# Fitting a nanobody to the MPN domain of TM_1557

The starting design was a 118-residue nanobody modelled against a largely helical surface of its target, the MPN domain of UPF0758 protein TM_1557 from *Thermotoga maritima*.

Target: KLDSSVKVYKYCQEMVYLEREIVKVICLDTKLNVIGENTLTVGTSDRSLIHPRDVFRTAIRANASGVIVVHNHPSGDPTPSKEDRLITERLKQAGEILGVSLVDHVIVSRRGYFSFREEGEL

Starting binder: QVQLVESGGGLVQAGGSLRLSCAASGFTDLIEVMAWFRRAPGKEREFVAAITLEEGIAFYTDSVKGRFTISRDHAKNTVSLQMNSLRPEDTAVYYCATYLFDIGEDYWGQGTRVTVSA

Numbering runs sequentially along each chain, not by an antibody scheme. All structures and outcomes here are computational predictions, untested by experiment.

The binder's CDR3 loop laid Y99 and F101 against the helices, while framework residues F37 and W108 met target I97. Binder E32 and D102 formed salt bridges with target R53, and binder E55 with target R57. Each step made one or more swaps in the template, the best design so far.

## CDR3 and the neighbouring loops

The first step, F101H, replaced a ring resting against target P52, R53, F56 and L98. It presumably made the binder inferior to the template. No reliable complex emerged, perhaps because the smaller, more polar histidine suited this largely hydrophobic patch poorly.

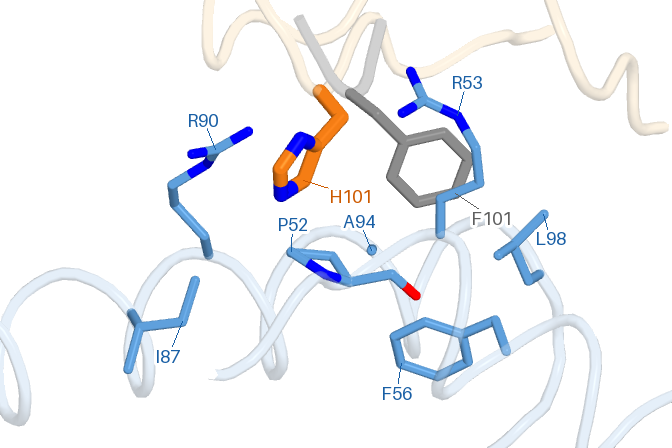
F101H is overlaid on the earlier pose near target P52, R53, F56 and L98, with the old side chain gray, the new one orange and target residues blue. Dashes in these pictures mark polar contacts in a single prediction; the text follows the consensus of the predictions, so the two can differ.

D106A trimmed an aspartate lying against target I97. Once it was made, predicted binding became far tighter, and this variant became the template. Alanine kept the contact, probably without the cost of holding a charge against a hydrophobic side chain.

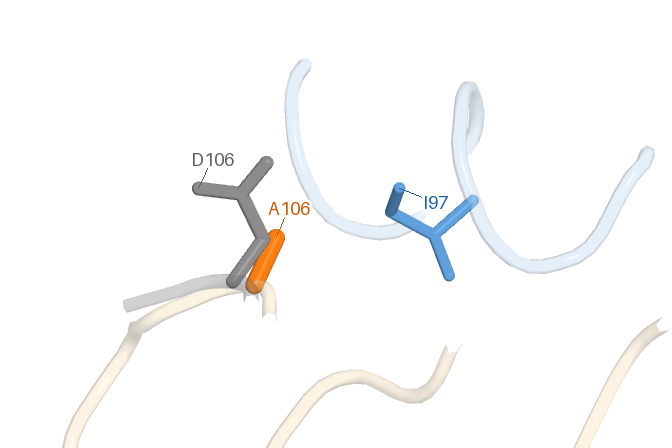
D106A is shown beside target I97.

D29S+M34I+T52S changed two CDR1 residues without lasting target contacts and a CDR2 threonine touching target I60. The binder was expected to bind about as tightly, so the template stayed. Serine only grazed target I60, while binder E54 gained a salt bridge to target R57, possibly offsetting the loss.

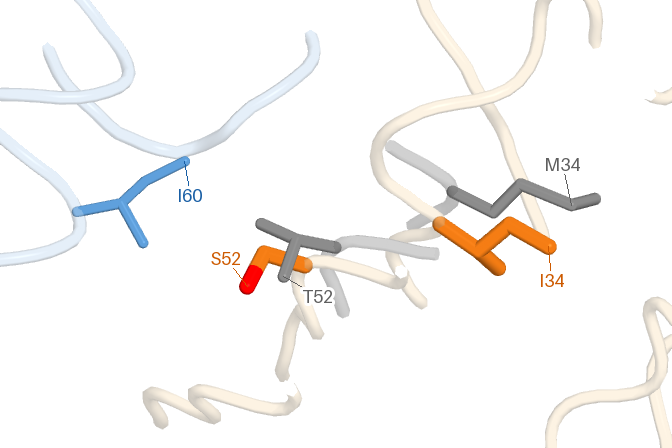
T52S and M34I are shown with target I60.

## CDR3 along the helices

Y99R+G104R replaced a tyrosine covering target Q93, A94 and I97 and a glycine brushing target R90 and Q93. The template was predicted to remain by far the better binder. The variant found no dependable placement; added positive charge near target R90 may have contributed.

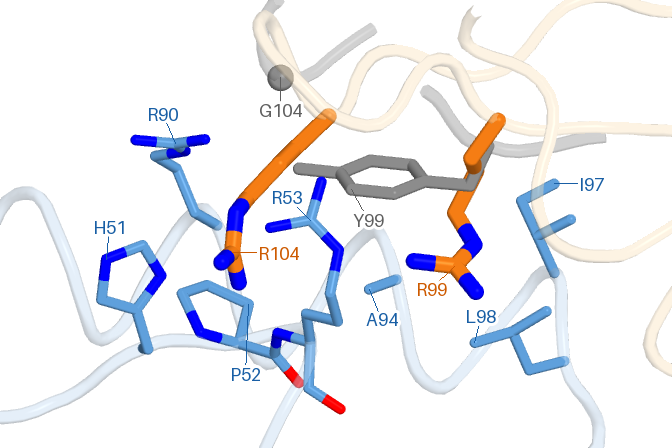
Y99R+G104R is overlaid on the earlier pose near target R53, R90, A94 and I97.

Y99W+D102E+I103V altered that tyrosine, the aspartate paired with target R53 and an isoleucine skimming target R90. Together, the swaps presumably made a far inferior binder. The complex was too uncertain to single out a cause.

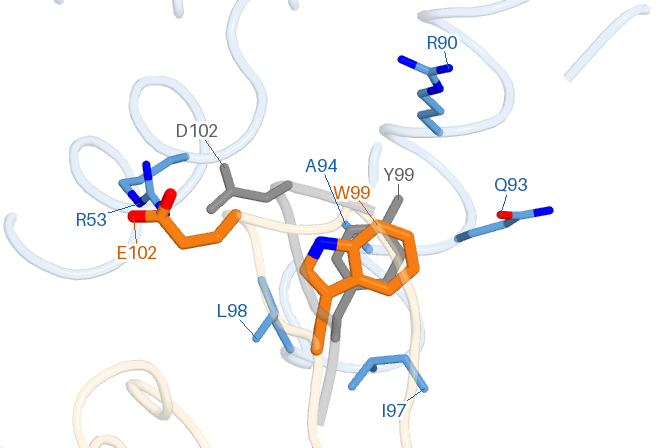
Y99W and D102E are shown with target R53, R90, Q93 and I97.

Y99W alone enlarged the ring over target Q93, A94 and I97. Modelled binding became far looser, again with no trustworthy arrangement. Tryptophan was apparently hard to accommodate in the loop as it then stood.

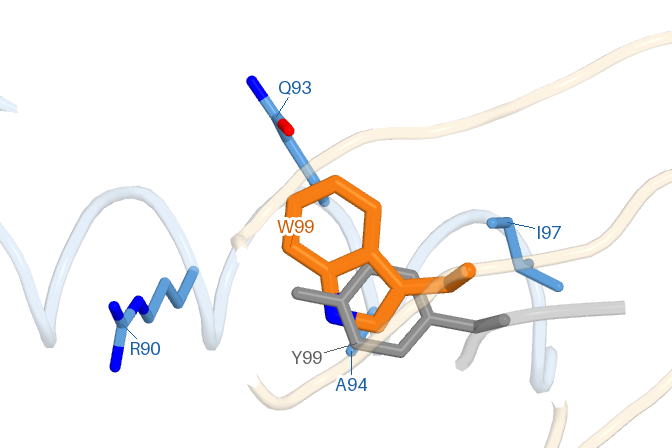
Y99W is shown beside target R90, Q93, A94 and I97.

E32Q+F101Y+G104Q changed a glutamate by then bridging target R53 and R57, the ring beside target F56, and the glycine near target R90. The binder was expected to bind far less tightly, and its position was unresolved. Lost charge pairing or a hydroxyl in the hydrophobic patch could have been responsible, but no swap was isolated.

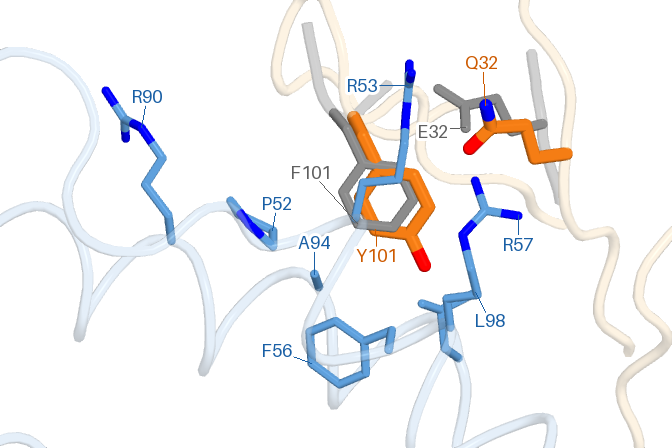
F101Y and E32Q are shown with target P52, R53, F56, R57 and L98.

D102E lengthened the acid paired with target R53. The template remained the better binder in the prediction. The salt bridge survived, so the contacts did not explain the decline.

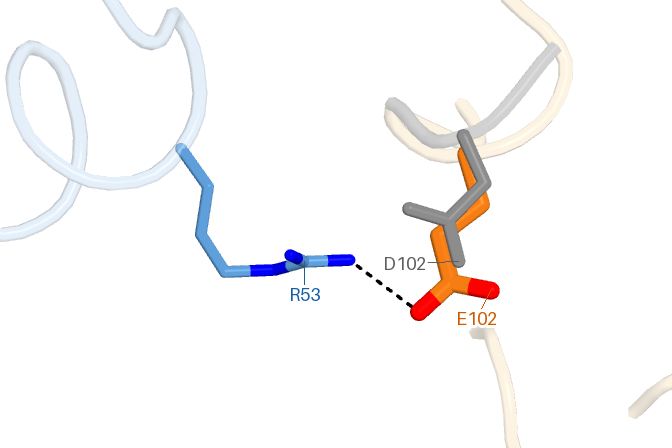
D102E is shown beside target R53.

Y99S removed the ring lying across target Q93, A94 and I97. This presumably left the binder far inferior to the template. No convincing complex formed, and serine was probably too small to cover that stretch of helix.

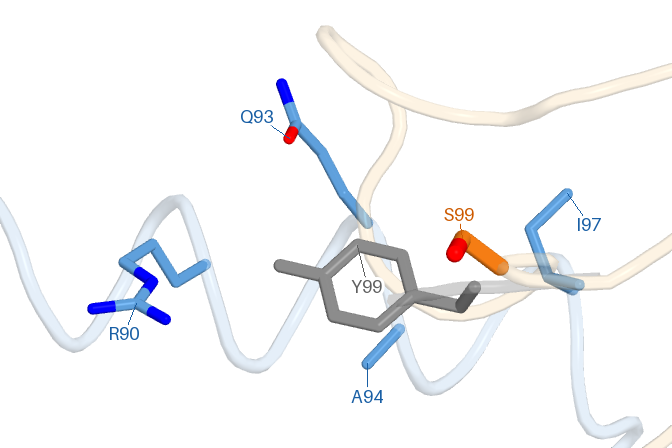
Y99S is overlaid on the earlier pose near target R90, Q93, A94 and I97.

Y99W+G104H replaced the same tyrosine and the glycine grazing target R90 and Q93. Predicted binding tightened, and both swaps entered the template. Tryptophan kept the tyrosine's contacts and reached target L98, while histidine lay against target R90 and hydrogen-bonded to it. Since Y99W alone had fared badly, histidine apparently made the larger ring usable, perhaps by anchoring the loop. G104H was never tried alone.

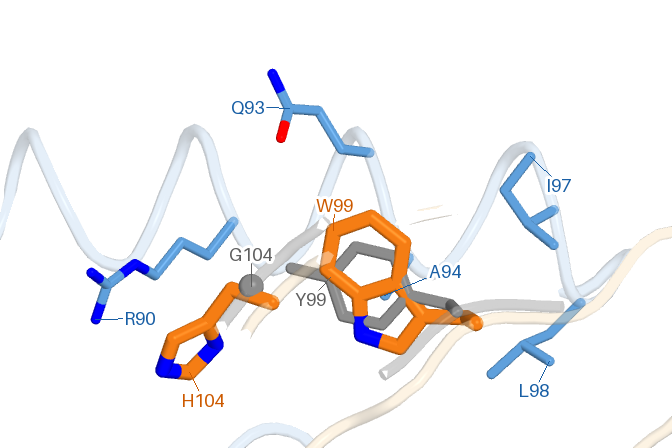
Y99W+G104H is shown with target R90, Q93, A94, I97 and L98.

L100I changed a CDR3 residue with no persistent target contact. The binder was expected to bind more tightly, and the swap was kept. Isoleucine made no lasting contact either, and binder F59 lost its packing against target L98, so the contacts left the gain unexplained.

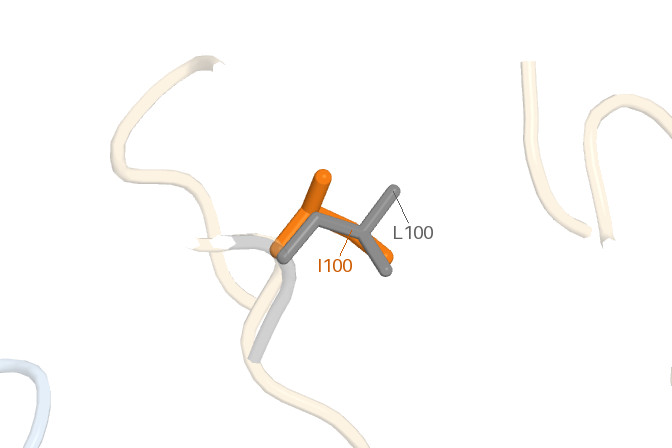
L100I is shown with no target residue close enough to draw.

## The hydrophobic patch and its charged rim

F59E put an acid in place of a CDR2 ring resting on target I60. The variant roughly matched the template in predicted binding and was not retained. Glutamate only brushed target I60, A64, L98, G99 and V100, suggesting that the ring's packing was dispensable.

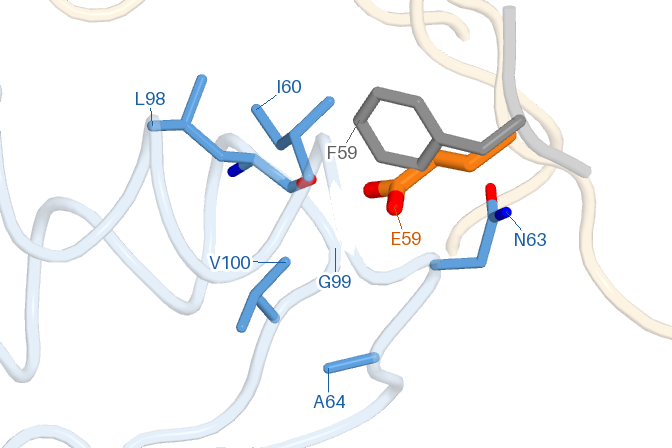
F59E is shown with target I60, A64, L98, G99 and V100.

A35H enlarged a CDR1 alanine that just reached target I97. It presumably made the binder far inferior. No reliable placement remained, possibly because histidine crowded a tight space.

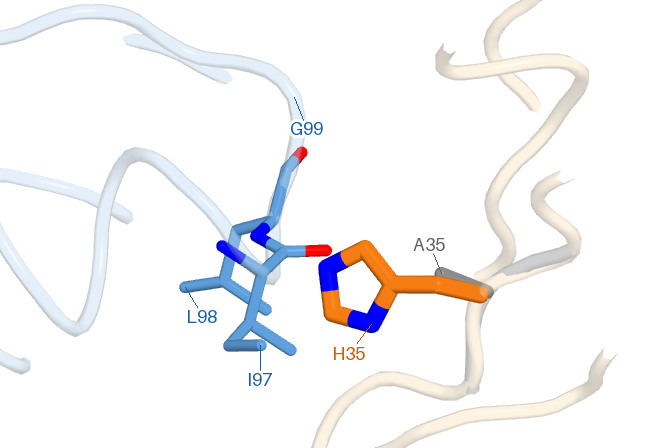
A35H is overlaid on the earlier pose near target I97, L98 and G99.

D102W exchanged the aspartate paired with target R53 for a large aromatic residue. Computed binding became far looser, with no well-defined complex. A bulky hydrophobic ring may have been hard to fit at this polar rim.

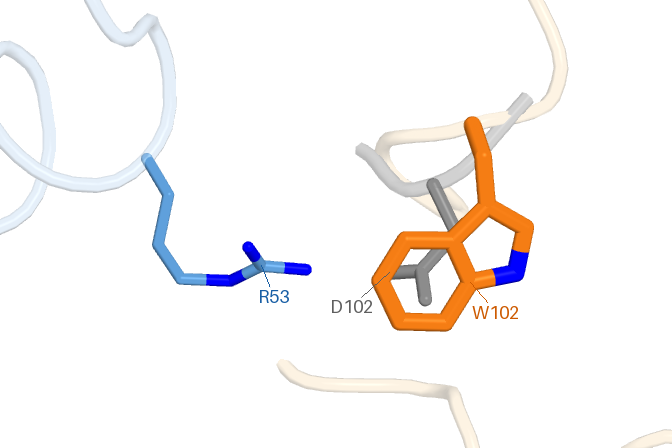
D102W is overlaid on the earlier pose beside target R53.

M34I+F59Y+D102E changed a methionine without steady contacts, the ring on target I60 and the acid facing target R53. The binder was expected to bind far more tightly, and all three swaps were carried forward. Tyrosine still met target I60 and added a hydrogen bond to the backbone of target L98; glutamate kept the salt bridge, and isoleucine made no lasting contact. The new bond was a plausible contributor, especially as D102E alone had hurt an earlier template, but the credit could not be assigned.

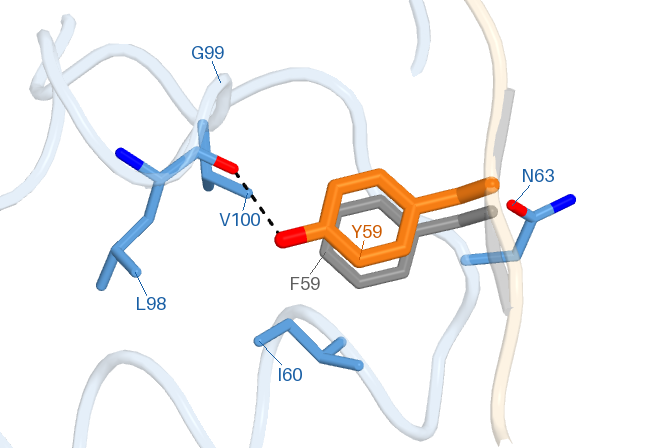
F59Y is shown with target I60, N63, L98, G99 and V100.

E102K reversed the charge paired with target R53. The variant was predicted to bind about as well as the template, which stayed in place. Lysine made no stable target contact, suggesting that this salt bridge was dispensable here and that the trouble with D102W went beyond lost charge.

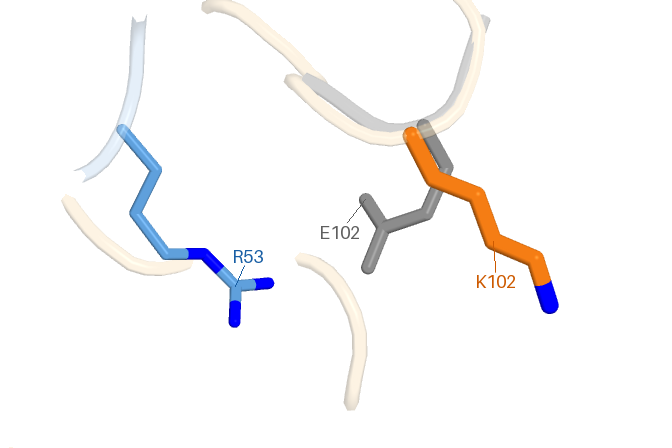
E102K is shown beside target R53.

## The interface as a whole

The best design carried M34I+F59Y+Y99W+L100I+D102E+G104H+D106A. Its interface was modelled with confidence, and it was predicted to bind far better than the start.

Best design: QVQLVESGGGLVQAGGSLRLSCAASGFTDLIEVIAWFRRAPGKEREFVAAITLEEGIAYYTDSVKGRFTISRDHAKNTVSLQMNSLRPEDTAVYYCATWIFEIHEAYWGQGTRVTVSA

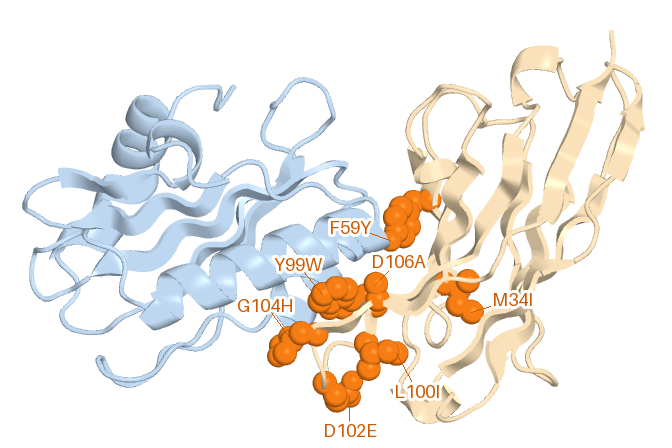
The whole final complex is shown with the target pale blue, the binder pale orange and side chains differing from the start as orange spheres.

The predictions favored hydrophobic cover for target I97 and L98, supplied by binder V33, F37, W99, F101 and W108, with a small, uncharged alanine at 106. Binder position 101 did best as phenylalanine, and 99 called for an aromatic ring, with tryptophan succeeding only alongside binder H104, the partner of target R90. Isoleucine was preferred to leucine at binder position 100.

Around this core, the favored design paired binder E32 with target R53 and R57, binder E55 with target R61, and binder Y59 with the target backbone, although none of these bonds was tested in isolation. Charge at binder position 102 appeared negotiable. The binder changes that the predictions argued against were histidine at 35 or 101, tryptophan at 102, serine at 99, and paired arginines at 99 and 104.